The target is the TipAS antibiotic-recognition domain-containing protein from Streptomyces, possibly just one domain of it.

Target sequence: MSTTGGCRFAELMVAGTPVDDGAVQAEVDVHYQGVCRFWPPNAAAYKGLGRTYVDDPQFRVNFDRIAEGLAVYQRDAMVVYADARLD

Starting nanobody (VHH) sequence: QVQLQESGGGLVQAGGSLRLSCAASGTGFSLLITGWYRQAPGKERELVAGINFFGNTEYADSVKSRFTISRDNAKNTVYLQMNSLKPEDTAVYYCAADNFFFPGSEYWGQGTQVTVSS

Structure prediction before any mutation:
């Protein structure tokens, strides 16, 4: 049922898991490594990507059709990751 | 489901040029992140060039200024223009893509051989 990264994030969000939880941050790391296979963002760029997921309607719909609020949840999780792990 | 098909490979003399194409079919993916990898005999597959949905590009140091990645979103096609080819560019070139929102669905083409003779 929940075989995609979006489904995994949605399950964590619905369960009320804080964005700084280790399970959430592990899913962010999977996302980051996937992006890095083509374009390795620094901290500012990764945060900017997260902002685009929320602010651009064509991006936001891809998240929020899975679960309402998912784009915001994932953006917030990416900020925590970038601050902790990226330069 | 996404399928990737490379074309444009072949045999070329050193100093020559080739343009590789990678057409995506069966897709609703308007926002793929895409790139080209290559694998020479006995070596690991390496990123040659990548392009994200913003149009930002990344290149391996060994190909900077000689290779250019580009995309045509209307045709769901990614190109690699390879100029000033060297024998060390000889490899199988693979088109690669992933869903940018939910990575892990790794799509790979079958590869196209590029052979650069001296």
């Amino acid at each position: 049922m929940s075989t995609t990264g979006g489904c995994r994030f949605a399950e964590l969000m619905v369960a009320g898991t804080p964005v700084d939880d280790g399970a959430v941050q592990a899913e962010v790391d999977v996302h980051y490594q996937g992006v890095c296979r083509f374009w390795p963002p620094n901290a500012a760029a990764y945060k900017g990507l997260g902002r685009t997921y929320v602010d651009d309607p064509q991006f936001r719909v891809n998240f929020d059709r899975i679960a309402e609020g998912l784009a915001v949840y994932q953006r917030d999780a990416m900020v925590v990751y970038a601050d902790a792990r990226l330069d | 489901q996404v399928q990737l098909q490379e074309s444009g490979g072949g045999l070329v003399q050193a100093g020559g040029s080739l343009r590789l194409s990678c057409a995506a079919s069966g897709t609703g993916f308007s926002l793929l992140i895409t790139g080209w990898y290559r694998q020479a005999p006995g070596k690991e597959r390496e990123l040659v060039a990548g392009i994200n949905f913003f149009g930002n590009t990344e290149y391996a140091d060994s190909v900077k200024s000689r290779f250019t990645i580009s995309r045509d979103n209307a045709k769901n096609t990614v190109y690699l223009q390879m100029n000033s080819l060297k024998p060390e560019d000889t490899a199988v070139y693979y088109c690669a893509a992933d869903n940018f929102f939910f990575p892990g669905s790794e799509y790979w083409g079958q590869g196209t051989q590029v052979t650069v003779s001296s």

All structures and binding outcomes here are computed, not measured.

## Design 1: I33P and F53E

I33P puts proline in the binder's CDR1, and F53E puts an acid in CDR2 (numbering is sequential along each chain). The starting nanobody cannot be placed reliably on the target, so neither old residue has assignable contacts.

Predicted binding is weaker. Placement stays uncertain, offering no structural explanation, and the start remains the parent sequence.

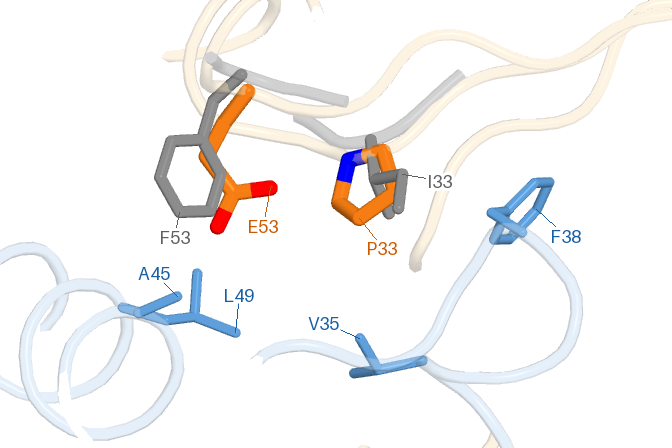
I33P and F53E near target Val35, Phe38 and Leu49, with the old binder overlaid on the new pose, old side chains gray, new ones orange and target residues blue. Throughout, dashed lines are the polar contacts of just the one model drawn; a bond that most other predictions lack is treated as absent in the text.

## Design 2: G50S and F54Y

Both substitutions fall in CDR2, at positions with no established partners. G50S gives a glycine a small polar side chain, and F54Y adds a hydroxyl to a ring.

The pair weakens predicted binding and is dropped. Without a dependable model of the complex, the cause is unclear.

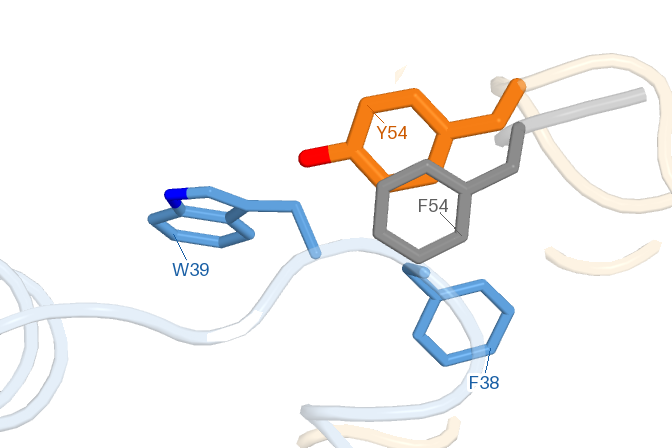
F54Y near target Phe38 and Trp39, with the old binder overlaid on the new pose.

## Design 3: F101L

F101L trades a CDR3 aromatic ring, whose contacts are unknown, for a smaller, branched hydrophobic side chain.

Predicted binding is much stronger, and the complex now has a well-defined pose. Binder Leu101 nestles among target Tyr53, Phe59, Asn62 and Phe63, while its backbone hydrogen-bonds to target His31. Leucine probably fits this largely aromatic helical surface more easily than a rigid ring does. This design becomes the parent sequence.

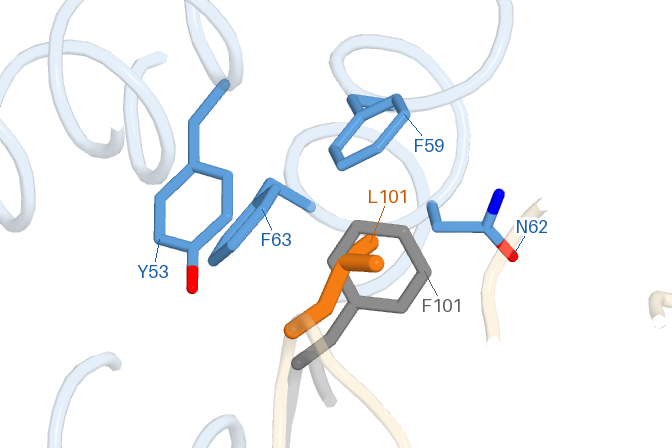
F101L among target Tyr53, Phe59, Asn62 and Phe63.

## Design 4: N56S and F100L

N56S shortens a CDR2 residue lying against target Trp39. F100L replaces a CDR3 ring that contacts target Trp39, Leu49 and Phe59, at a position whose backbone hydrogen-bonds to Tyr53.

Predicted binding is essentially unchanged, so the parent sequence stays. Binder Ser56 still meets Trp39, and Leu100 rests against Tyr53. The backbone hydrogen bonds from binder positions 100 and 101 disappear, but new packing, including binder Ile33 against target Val35, may compensate.

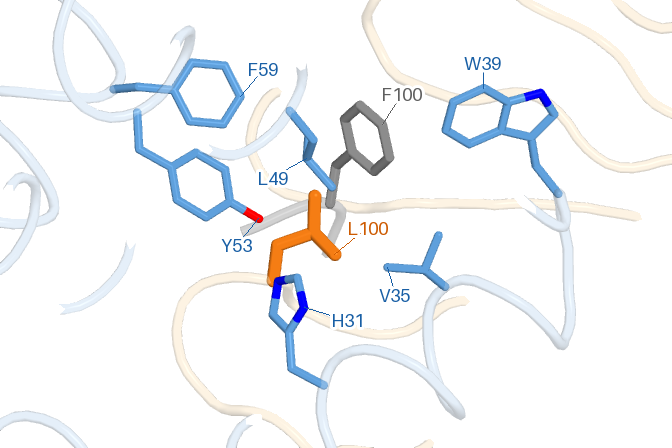
F100L with target Trp39, Leu49, Tyr53 and Phe59.

## Design 5: L31K, T57G and F100H

L31K puts a charge on a CDR1 residue touching target Met1, Gln58 and Phe59. T57G removes a CDR2 side chain that grazes target Trp39, and F100H makes the ring beside Trp39, Leu49 and Phe59 more polar.

The result is much weaker predicted binding, and none is kept. The pose shifts, with binder Lys31 forming a salt bridge to target Asp56 and binder His100 hydrogen-bonding to target His31 and Tyr53. These polar gains may not repay the lost hydrophobic packing, though no substitution can be blamed alone.

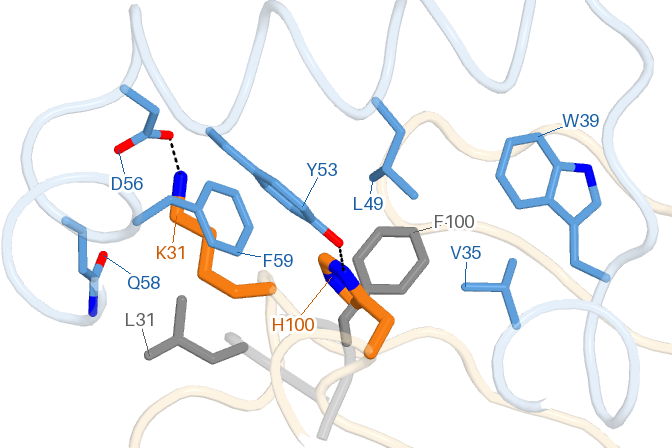
F100H and L31K with target Trp39, Tyr53, Asp56 and Phe59.

## Design 6: N56K and D98E

N56K places lysine at the CDR2 contact with target Trp39. D98E lengthens a CDR3 acid that forms a salt bridge with target Arg37 and leans on Phe38.

Predicted binding becomes much weaker, and the pair is discarded. The binder no longer docks convincingly. Longer charged side chains may be awkward beside these aromatic residues, but there are no reliable contacts to confirm it.

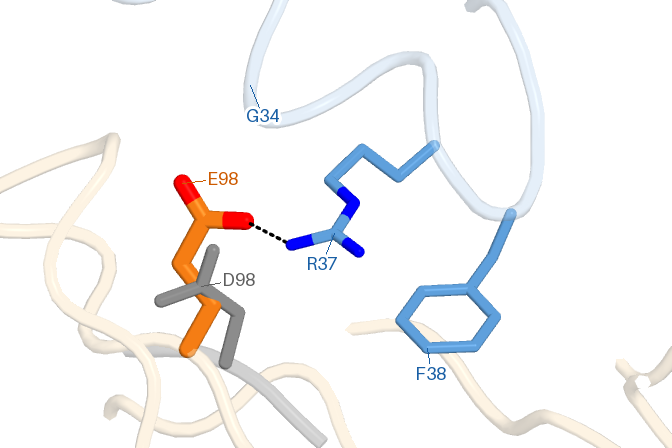
D98E near target Gly34, Arg37 and Phe38.

## Design 7: F102R

F102R introduces arginine where a CDR3 phenylalanine touches target Thr3, Gly6, Asn62, Phe63 and Ile66.

This weakens predicted binding, leaving the parent sequence in place. Of those partners, binder Arg102 keeps only Ile66. The pose also moves, and neighboring Phe100 loses its hold on target Trp39, Leu49 and Tyr53. A flexible, charged side chain seems a poor replacement for the ring on this partly hydrophobic patch.

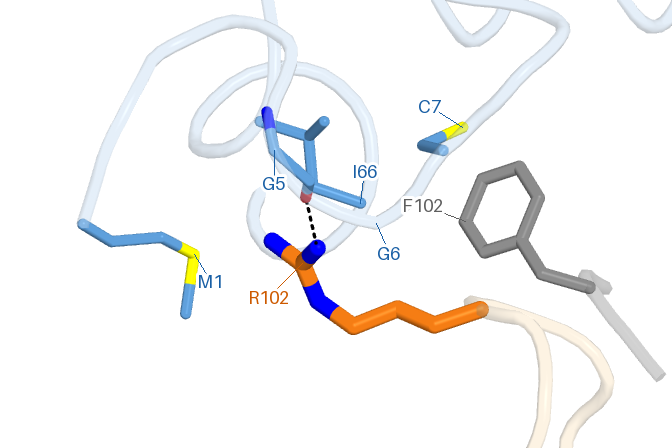
F102R near target Gly6, Cys7 and Ile66, with the old binder overlaid on the new pose.

## Design 8: T34I

T34I replaces a CDR1 threonine that only brushes target Phe38 with a larger, nonpolar residue.

Predicted binding is much weaker, so threonine stays. Binder Ile34 makes the same marginal contact, and the interface does not explain the loss. Threonine's size or hydroxyl may matter within the nanobody itself.

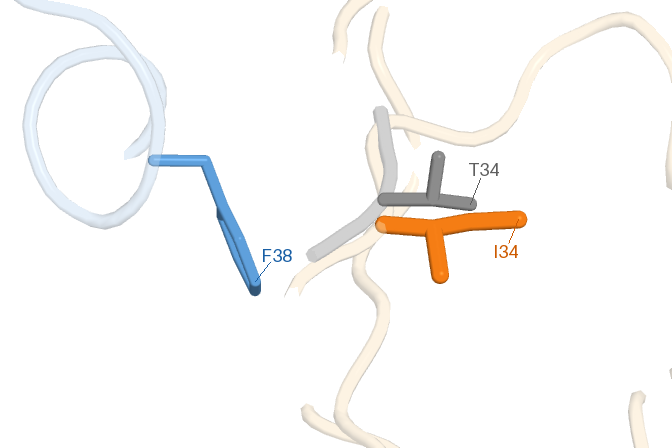
T34I beside target Phe38.

## Design 9: N56E, F102N and E106D

N56E adds an acid against target Trp39, and F102N removes the CDR3 ring that reaches target Phe63 and Ile66. E106D shortens a CDR3 acid paired with target Arg37.

Together they make predicted binding much weaker and are set aside. Binder Glu56 keeps its contact and Asp106 its salt bridge, but Asn102 merely skims target Gly5 and Gly6, and the pose shifts. As in design 7, losing the ring is a plausible cause, although the other substitutions may contribute.

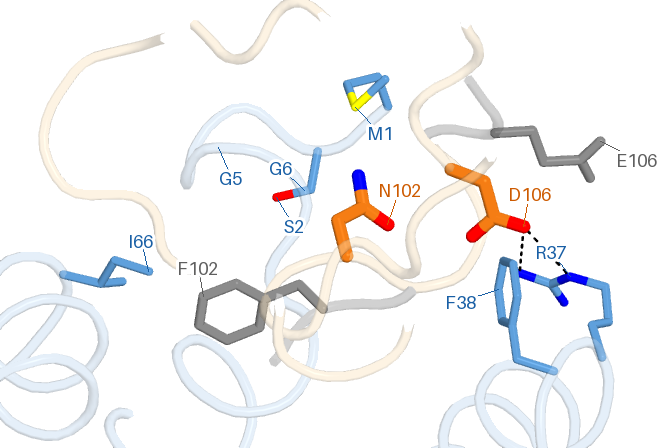
F102N and E106D with target Gly5, Gly6, Arg37, Phe38 and Ile66.

## Design 10: E58N, D98L and F100L

E58N neutralizes a CDR2 residue lying against target Trp39 and Pro40. D98L replaces the acid that pairs with target Arg37 and touches Phe38, and F100L again removes the ring contacting target Trp39, Leu49 and Phe59.

Predicted binding is stronger, and all three enter the parent sequence. In a shifted pose, binder Asn58 keeps its packing and hydrogen-bonds to the backbone of target Phe38. Binder Leu98 covers target Gly34, Val35 and Phe38, while Leu100 meets target Leu49 and Tyr53.

Since F100L brings no gain alongside N56S, positions 58 and 98 are the likelier source. The nonpolar helix face may favor leucine even at the cost of a salt bridge.

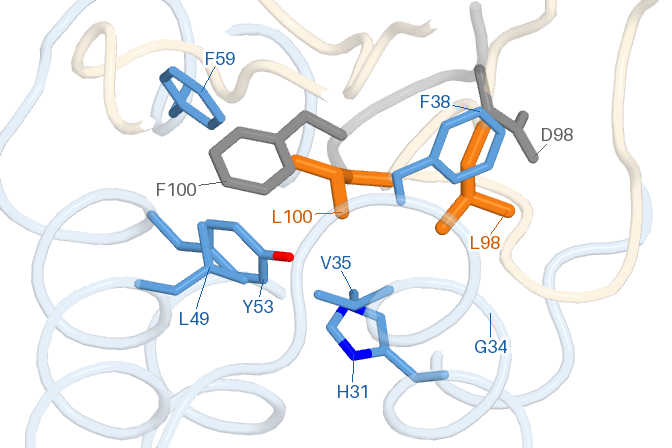
F100L and D98L with target Gly34, Val35, Phe38, Leu49 and Tyr53.

## Design 11: A96Y and P103S

In CDR3, A96Y enlarges an alanine that sits against target Phe38, and P103S replaces a proline resting on target His31.

Much weaker predicted binding follows, and neither is retained. The pose becomes too uncertain to read. Tyrosine could crowd Phe38, or serine could loosen the loop, but both ideas are conjecture.

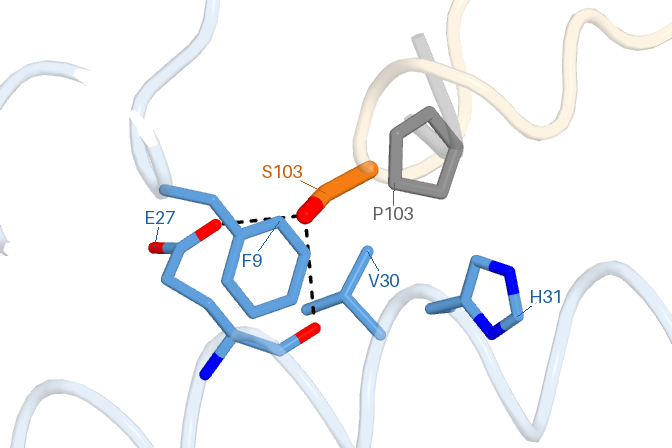
P103S near target Phe9, Val30 and His31.

## Design 12: L31S, F53Y and L101Y

L31S shrinks a CDR1 leucine now touching target Phe59, Asn62 and Phe63. F53Y adds a hydroxyl to the CDR2 ring beside Phe59, and L101Y restores an aromatic residue at the CDR3 contact with Asn62 and Phe63.

Predicted binding is weaker, and the parent sequence stands. Both tyrosines keep the old partners, with binder Tyr101 also reaching target Ile66, but Ser31 retains only a glancing contact with Phe59. That lost packing may be responsible, as may a ring at position 101, given design 3.

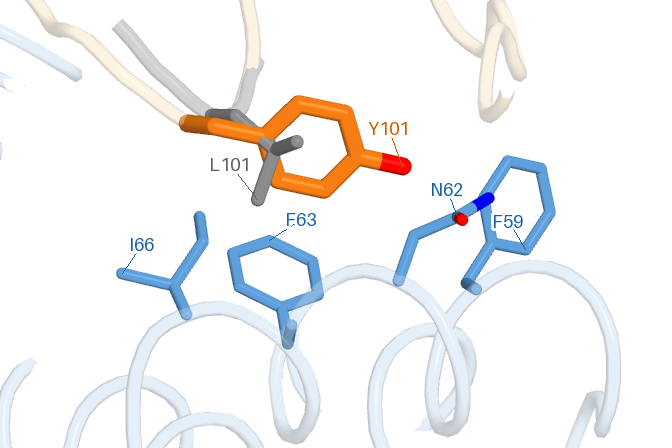
L101Y with target Phe59, Asn62, Phe63 and Ile66.

## Design 13: S105T

S105T adds a methyl group to a CDR3 serine that has no consistent partner on the target.

There is no appreciable change in predicted binding, and serine is kept. Threonine also stays clear of the target, which probably explains the indifference.

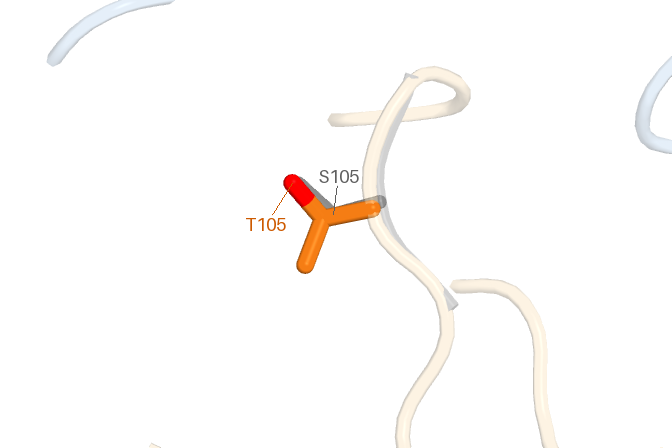
S105T, with no target residue near enough to show.

## Design 14: G35D, T57S and P103H

G35D adds an acid in CDR1 at the fringe of target Phe38, and T57S trims the CDR2 residue grazing target Trp39. P103H replaces the CDR3 proline against target His31.

Predicted binding comes out much weaker, so all are dropped. Binder Asp35 gains a salt bridge to target Arg37, but the pose shifts and His103 meets target Val30 instead. Binder Ser30 and Tyr37 lose their hydrogen bonds to the target. The new charge pair apparently cannot offset this rearrangement.

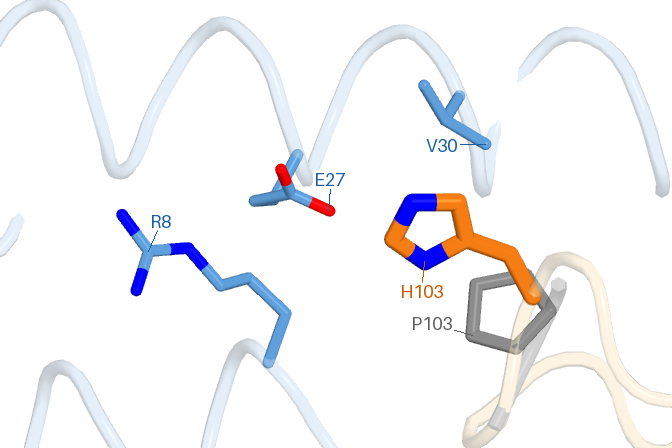
P103H near target Arg8, Glu27 and Val30, with the old binder overlaid on the new pose.

## Design 15: A97N

A97N puts a larger, polar side chain at the base of CDR3, where alanine has only slight contact with target Phe38.

The substitution makes predicted binding much weaker and is rejected. Binder Asn97 engages Phe38 no further, yet contacts rearrange across CDR1 and CDR2, with binder Phe53 leaving target Phe59. Asparagine may disturb how the loops sit against one another.

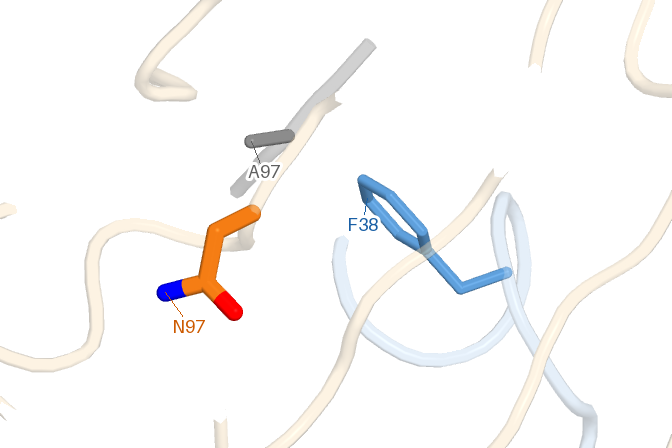
A97N beside target Phe38.

## Design 16: L31P, T34I and P103F

L31P replaces the CDR1 leucine against target Phe59, Asn62 and Phe63, while T34I returns at the edge of target Phe38. P103F puts an aromatic ring at the CDR3 contact with target His31.

Predicted binding is much weaker than for the parent sequence, which is retained. Binder Phe103 reaches target Gly5, Phe9 and His31, but Pro31 keeps only Phe59. T34I is very costly alone in design 8 and could account for the loss, so the other two are hard to judge.

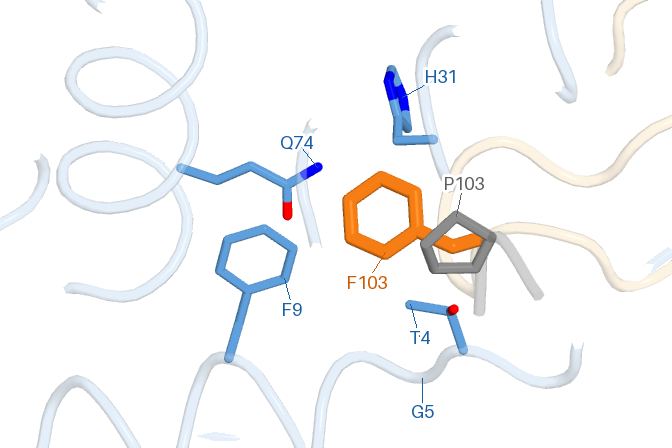
P103F with target Gly5, Phe9 and His31.

## Design 17: G28D and S30K

Two charges enter CDR1. G28D replaces a glycine with no lasting target contact, and S30K replaces a serine that hydrogen-bonds to target Gln58.

The pair strengthens predicted binding and joins the parent sequence. Binder Asp28 lies against Gln58 and hydrogen-bonds to target Asn62. Binder Lys30 runs along target Gln58 and Phe59 and forms a salt bridge with Asp56. Both seem to suit this polar rim without sacrificing a hydrophobic side chain, though their contributions cannot be separated.

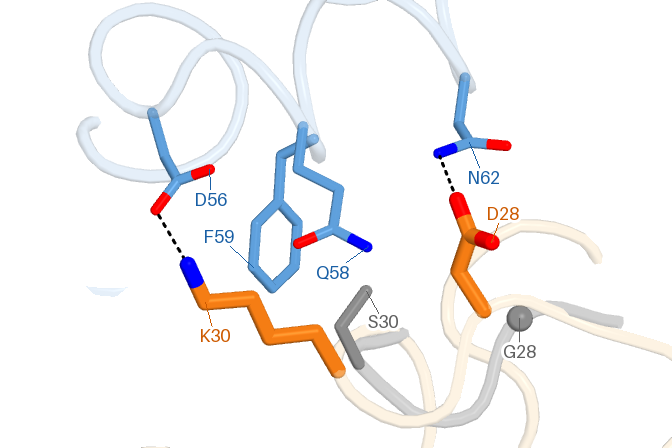
S30K and G28D with target Asp56, Gln58, Phe59 and Asn62.

## Design 18: K30R and G104E

K30R exchanges the lysine paired with target Asp56 for arginine. G104E adds an acid in CDR3 where glycine just reaches target Val30.

Predicted binding stays about level, and neither is adopted. Binder Arg30 still contacts target Gln58 and Phe59 but lacks the salt bridge, while Glu104 only brushes target Arg8 and Val30. The bridge to Asp56 may therefore be dispensable.

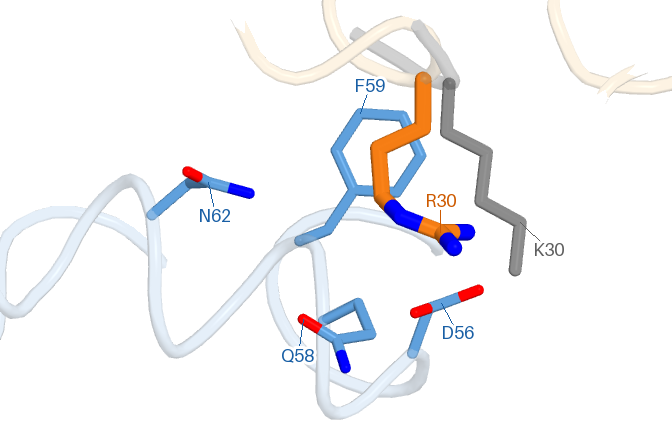
K30R with target Asp56, Gln58, Phe59 and Asn62.

## What the predictions favor

Design 17 is the best overall, carrying G28D, S30K, E58N, D98L, F100L and F101L. Its predicted binding is much stronger than the starting nanobody's, and its interface is modelled with confidence.

Final sequence: QVQLQESGGGLVQAGGSLRLSCAASGTDFKLLITGWYRQAPGKERELVAGINFFGNTNYADSVKSRFTISRDNAKNTVYLQMNSLKPEDTAVYYCAALNLLFPGSEYWGQGTQVTVSS

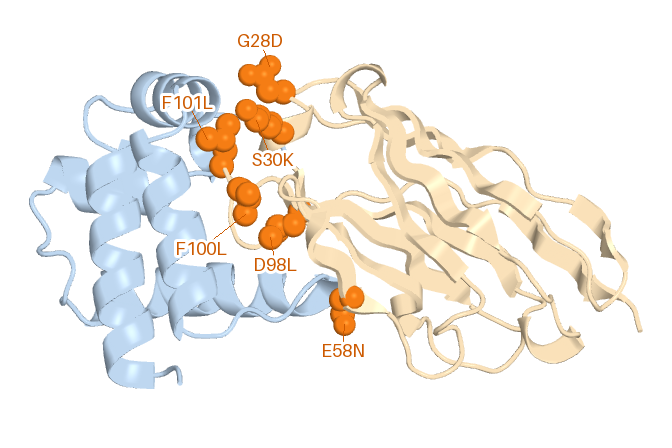
The final complex, with the target pale blue, the binder pale orange and side chains that differ from the start as orange spheres.

The predictions favor a hydrophobic CDR3 laid across the target's helices. The clearest preference is for leucine over phenylalanine at binder position 101, against target Asn62, Phe63 and Ile66. Beside it, phenylalanine is favored over arginine at 102. Binder Leu98 covers target Gly34, Val35 and Phe38, and Pro103 meets target Phe9 and His31, while position 100 appears to accept leucine or phenylalanine.

Target Phe38 and Trp39 form a second center, surrounded by binder Ile33, Tyr37, Leu47 and Ala96 and the neutral amides of Asn52, Asn56 and Asn58. Target Phe59 is met by the hydrophobic binder residues Leu31 and Phe53. Charge appears best suited to the edges, where binder Asp28, Lys30 and Glu106 meet target Asn62, Asp56 and Arg37, respectively.

The predictions disfavor isoleucine for binder Thr34 and asparagine for Ala97, even though both positions lie almost out of the target's reach. Bulk at 96, charge at 56 and replacement of Leu31 or Pro103 also accompany weaker predicted binding, but only ever in combination with other substitutions. Above all, the predictions favor keeping the hydrophobic contacts intact, since a new salt bridge does not appear to make up for disturbing them.